Biochemist: How does a small binder grip a surface where greasy side chains lie among carboxylates, which are costly to strip of water? That is the problem posed by this acyl carrier protein from Chromobacteriaceae.

The target sequence is: MMDAVEKQIFPVEARVLAVMAATLGADVESMRPQASLVDELYADSLELLDMVMALNDAFGIEIGADDIAGIRTVGDVCSAVRQRLAA

The starting 83-residue minibinder is: PESRFERRVSYLLKLLEEAISSGSPSVEVIIDILADLTKAVNNGPEKNKEFVKELSEFLKENSDELPEEIREALRDFLEKAEQ

Structural biologist: All structures and binding effects here are computed, not measured. The binder presents its first two helices and their connecting loop. Each variant is compared with the reference, the best design so far.

Biochemist: How does predicted affinity change with Y11L and A40I in the binder?

Structural biologist: It falls sharply. The binder's Tyr11, in helix 1, lay against target Leu49 and Met53 and hydrogen-bonded to the Ile63 backbone, while its Ala40, in helix 2, only grazed target Leu46. The variant has no reliable placement, and neither mutation can be singled out.

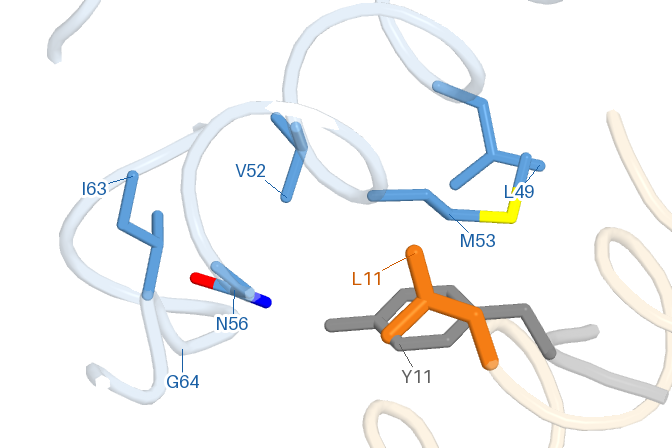
Y11L near target Leu49, Met53 and Ile63, with the old side chain gray, the new orange and target residues blue. In every panel, a dashed line is a polar contact in that particular model; the text counts only contacts that most of the models share.

Biochemist: Which way does binding move with Y11H and E18D?

Structural biologist: Steeply downward in the prediction. The binder's Glu18 only brushed target Ala65, so I suspect the smaller, more polar ring at 11, but the binding geometry is too uncertain to tell.

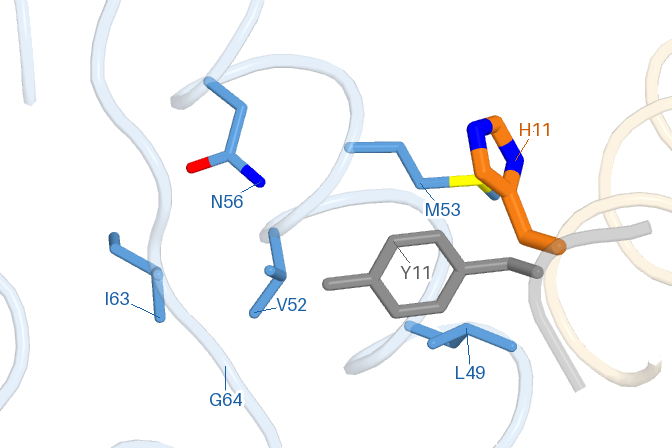
Y11H, overlaid on the earlier pose, near target Leu49, Met53 and Ile63.

Biochemist: Are R8N and D36R deleterious?

Structural biologist: Yes, predicted binding weakens. The binder's Arg8 formed a salt bridge with target Asp50, and its Asp36 hydrogen-bonded to target Ser45. Arginine at 36 might seem to suit the target's nearby Asp44, but this variant finds no convincing fit.

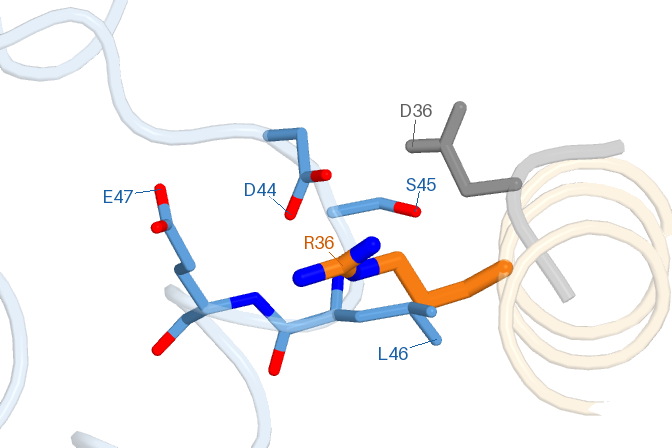
D36R, overlaid on the earlier pose, near target Asp44, Ser45 and Leu46.

Biochemist: What does R8L alone do to affinity?

Structural biologist: Predicted affinity plunges, and the placement is again uncertain. Arginine laid its hydrocarbon stem along target Leu46 and Leu49 while its charged tip met Asp50. Leucine offers only grease, which probably leaves that carboxylate short of a partner.

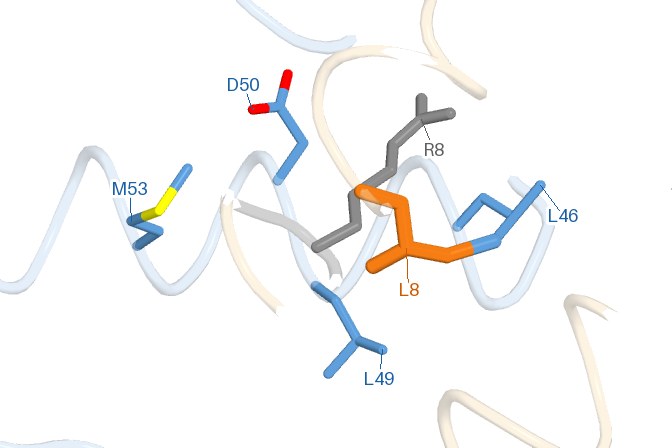
R8L near target Leu46, Leu49 and Asp50.

Biochemist: In which direction does S26L take binding?

Structural biologist: Upward in the model, making this the reference. The binder's loop gives up a hydrogen bond to target Asp66 but still touches Ala65, and its Tyr11 now reaches target Ile68. Nonpolar cover may be worth more here than a bond that water can replace.

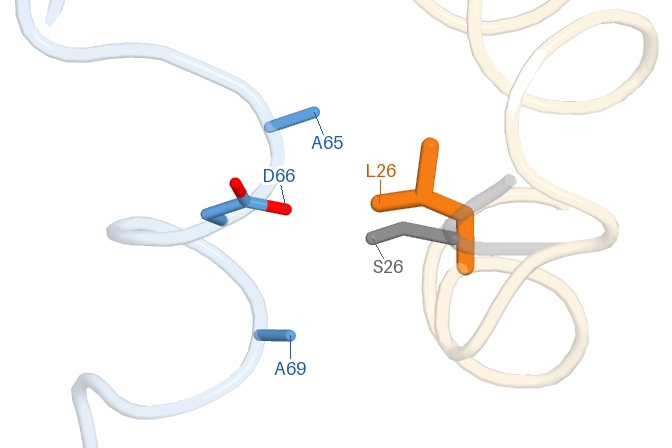
S26L near target Ala65, Asp66 and Ala69.

Biochemist: Do R4H, R8Q and L15I hurt?

Structural biologist: Yes, severely, by the prediction. Both binder arginines trade salt bridges with target Asp50 for hydrogen bonds, while the new Ile15 still meets target Ala65. Lost charge pairing is a plausible cause, though not isolated.

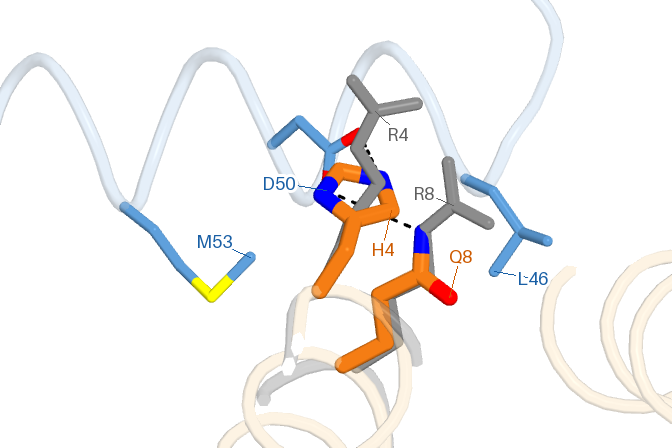
R8Q and R4H near target Leu46, Asp50 and Met53.

Biochemist: How does affinity respond to R7F, D36A and L37Y?

Structural biologist: Predicted affinity drops steeply. The mutations remove the side chains that bridged to target Asp57 and hydrogen-bonded to Ser45, and enlarge one that touched Leu46. Without a trustworthy complex, I cannot apportion the loss.

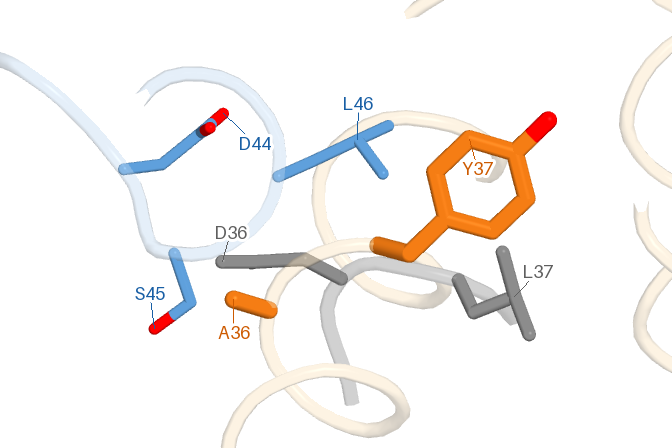
D36A and L37Y near target Asp44, Ser45 and Leu46.

Biochemist: Which way does binding go with R7N, R8V and P25L?

Structural biologist: Far downward, as computed. The binder's Asn7 and Val8 still touch target Met53 and Leu46 respectively, but the salt bridges to Asp57 and Asp50 vanish. Its Leu25 only skims the target, apparently offering little compensation.

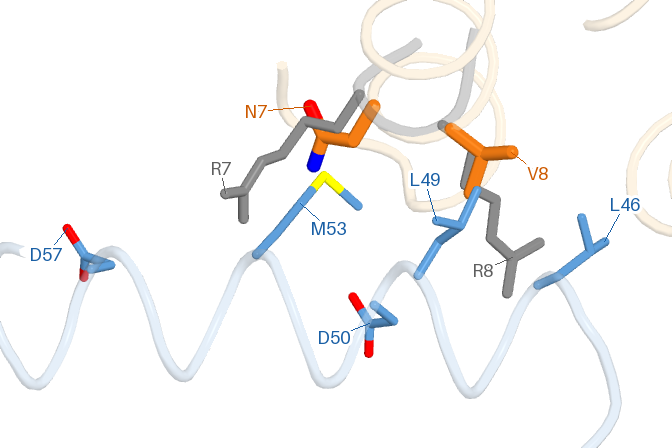
R8V and R7N near target Asp50, Met53 and Asp57.

Biochemist: Is Y11F deleterious?

Structural biologist: No, it is predicted to help, and it joins the reference. The ring stays against target Leu49, Val52, Met53 and Ile68, losing only the hydrogen bond to the Ile63 backbone. Perhaps that bond never repaid the cost of dehydrating a hydroxyl.

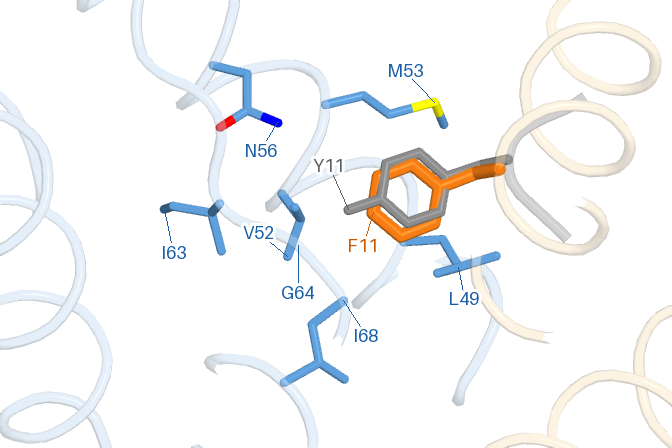
Y11F near target Leu49, Val52, Met53, Ile63 and Ile68.

Biochemist: What happens to affinity with I33V?

Structural biologist: It falls heavily in the prediction. The binder's Ile33, in helix 2, rested on target Leu49, which valine scarcely reaches. Removing one carbon probably leaves a gap in the hydrophobic contact.

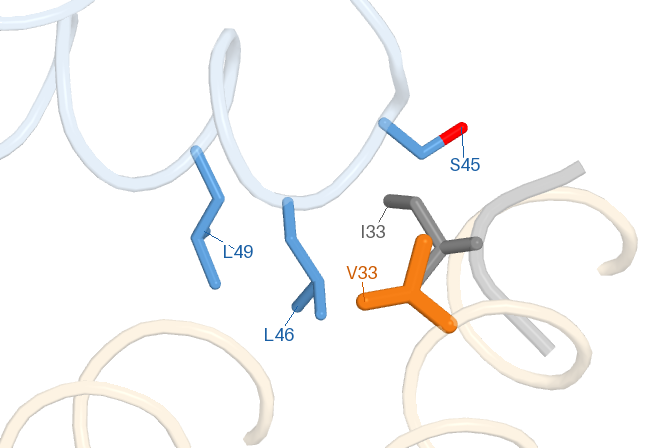
I33V near target Ser45, Leu46 and Leu49.

Biochemist: Does L26A move binding up or down?

Structural biologist: Down, in the model. Alanine still touches target Ala65 and adds Asp66, while contacts shift elsewhere, including loss of the binder's Asp32 hydrogen bond to target Ser45. Leucine may help seat this particular design.

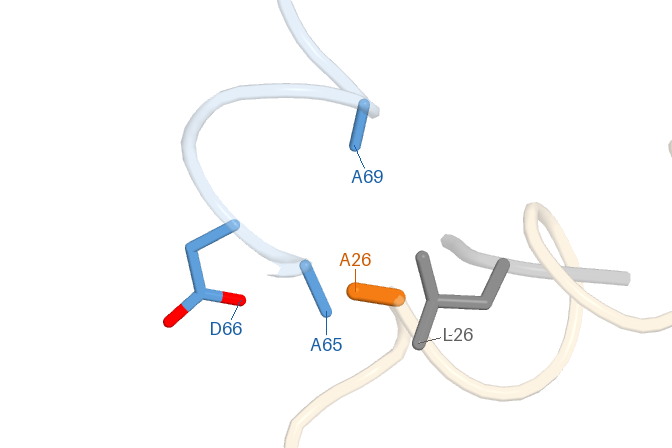
L26A near target Ala65, Asp66 and Ala69.

Biochemist: Are E18Q, V29F and A40I harmful?

Structural biologist: No, predicted binding improves, and all three are carried forward. The binder's Gln18 sheds a negative charge near target Asp66 and hydrogen-bonds to the Ala65 backbone. Position 29 in helix 2, previously against target Ile68, now covers Ser45, Leu48 and Leu49, while Ile40 hardly meets the target. Charge relief and broader burial may both outweigh several lost hydrogen bonds to Ser45.

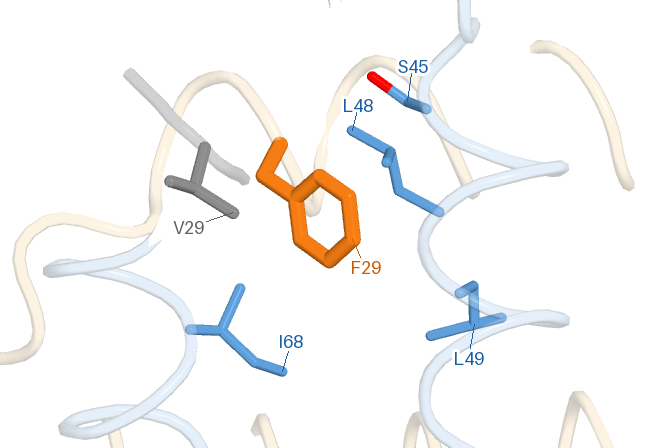
V29F near target Ser45, Leu48, Leu49 and Ile68.

Biochemist: How does affinity change with L26A in this background?

Structural biologist: Predicted affinity holds about steady, so leucine stays. Alanine reaches the same target residues, Ala65, Ile68 and Ala69, and the binder's Pro25 picks up Ala65 and Asp66. The intervening mutations may have made bulk here less important.

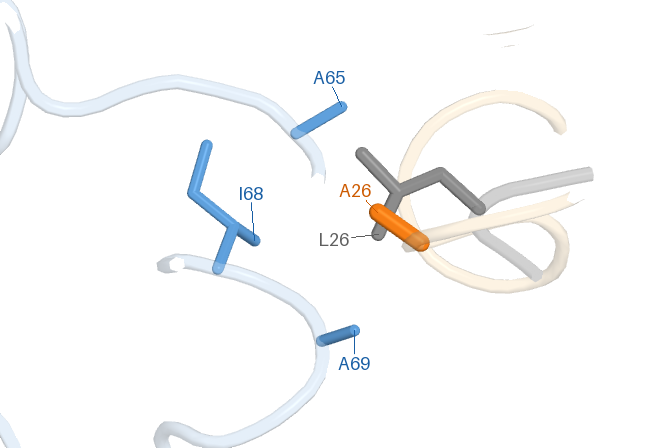
L26A near target Ala65, Ile68 and Ala69.

Biochemist: What direction does binding take with V41A?

Structural biologist: Sharply downward in the prediction. Neither side chain makes lasting contact with the target, although the binder's Phe11 loses target Ile68. The contacts explain little; valine may support the binder's own fold.

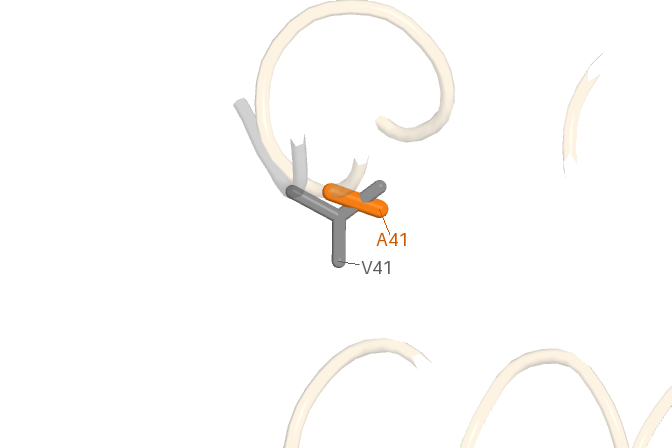
V41A, with no target residue close enough to be drawn.

Biochemist: Is L26R deleterious?

Structural biologist: Yes, modelled binding weakens. Arginine keeps target Ala69 but loses Ala65 and Ile68, and forms no salt bridge with Asp66. A long, charged side chain seems ill suited to this nonpolar patch.

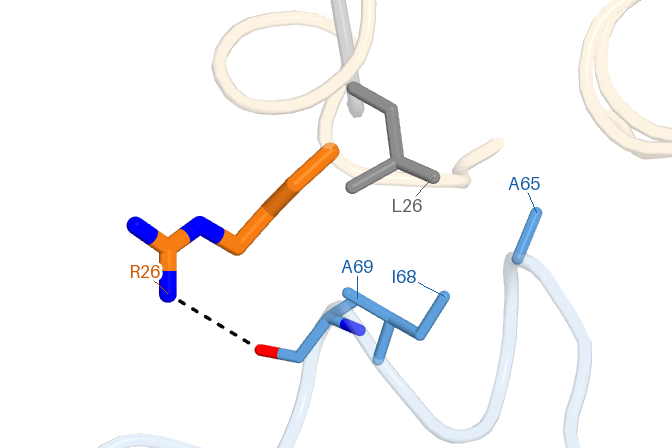
L26R near target Ala65, Ile68 and Ala69.

Biochemist: How does Q18W affect affinity?

Structural biologist: Predicted affinity is essentially unchanged, so glutamine stays. Tryptophan forfeits the hydrogen bond to the target's Ala65 backbone but lies against Ala65 and Asp66, perhaps an even exchange.

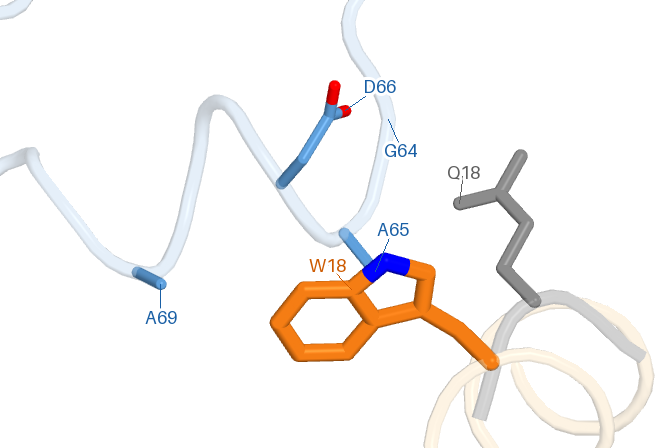
Q18W near target Gly64, Ala65 and Asp66.

Biochemist: Which way does F11L shift binding?

Structural biologist: Downward, as modelled. Leucine retains target Leu49 and Val52 but loses Met53 and Ile68. The broader aromatic ring appears necessary to span that patch.

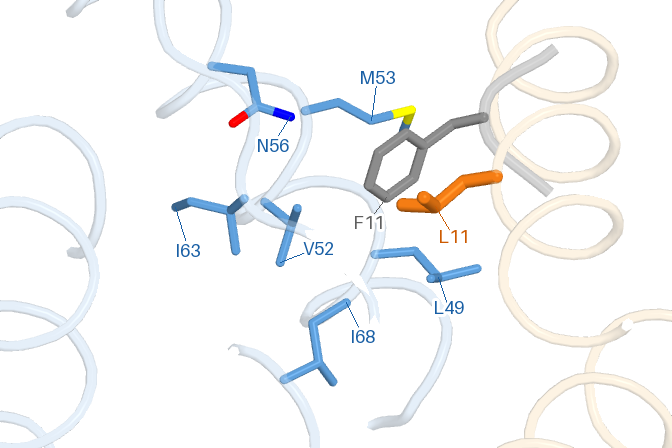
F11L near target Leu49, Val52, Met53 and Ile68.

Biochemist: Are A19V and N42K detrimental?

Structural biologist: No, predicted binding strengthens, and both enter the reference. Neither position steadily contacts the target, before or after, but the binder's Ser24 gains a hydrogen bond to the target's Ala65 backbone. The loop may settle differently, though I cannot say which mutation is responsible.

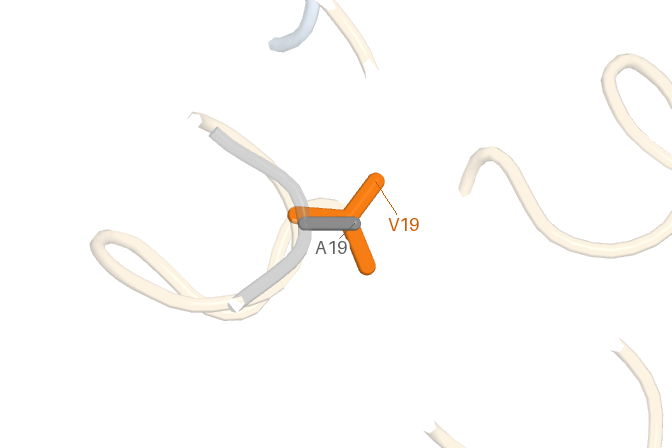
A19V, with no target residue close enough to be drawn.

Biochemist: What do V9L, G23M and N48R do to affinity?

Structural biologist: Predicted affinity falls steeply. These binder positions also lack steady target contacts, yet its Ser24 releases target Ala65 and its Ile33 leaves target Leu46. Replacing the loop's flexible glycine or crowding the fold could act indirectly.

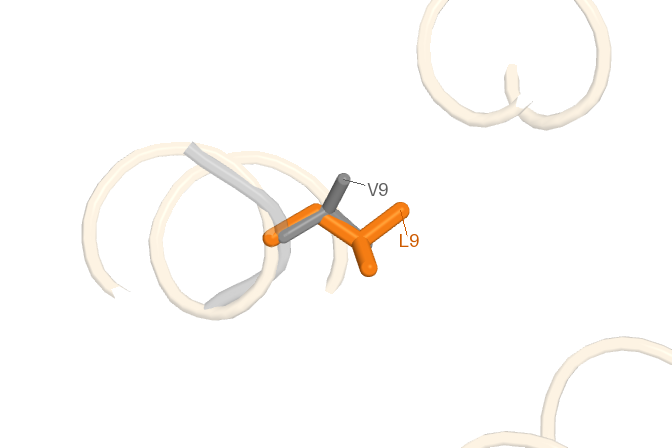
V9L, with no target residue close enough to be drawn.

Biochemist: Which design comes out best overall?

Structural biologist: The one carrying Y11F, E18Q, A19V, S26L, V29F, A40I and N42K. It is predicted to bind far better than the start, with a confidently modelled interface.

Its sequence is: PESRFERRVSFLLKLLEQVISSGSPLVEFIIDILADLTKIVKNGPEKNKEFVKELSEFLKENSDELPEEIREALRDFLEKAEQ

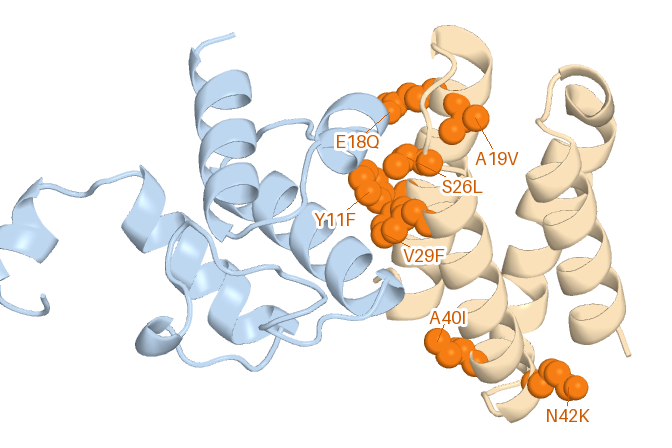
The final complex, with the target pale blue, the binder pale orange and side chains differing from the start as orange spheres.

Biochemist: So what does this target want from a binder?

Structural biologist: The predictions favor close hydrophobic cover with charge pairing alongside. Binder position 11 suits phenylalanine, spanning target Leu49, Val52, Met53 and Ile68. Position 33 needs isoleucine's reach toward target Leu49, and position 8 needs arginine to pair with target Asp50.

Around target Ala65, they favor leucine at binder position 26, although alanine can suffice, and a neutral residue at 18. The binder's Phe29 extends the nonpolar cover, but its benefit was never isolated. In the final model, binder Leu15 also meets target Ile68, and binder Lys14 pairs with target Glu62.

They argue against shrinking binder positions 11 or 33, removing the charge at 8, or placing arginine at 26. Nor is a residue expendable because it misses the target: trimming the binder's Val41 carries a large predicted cost.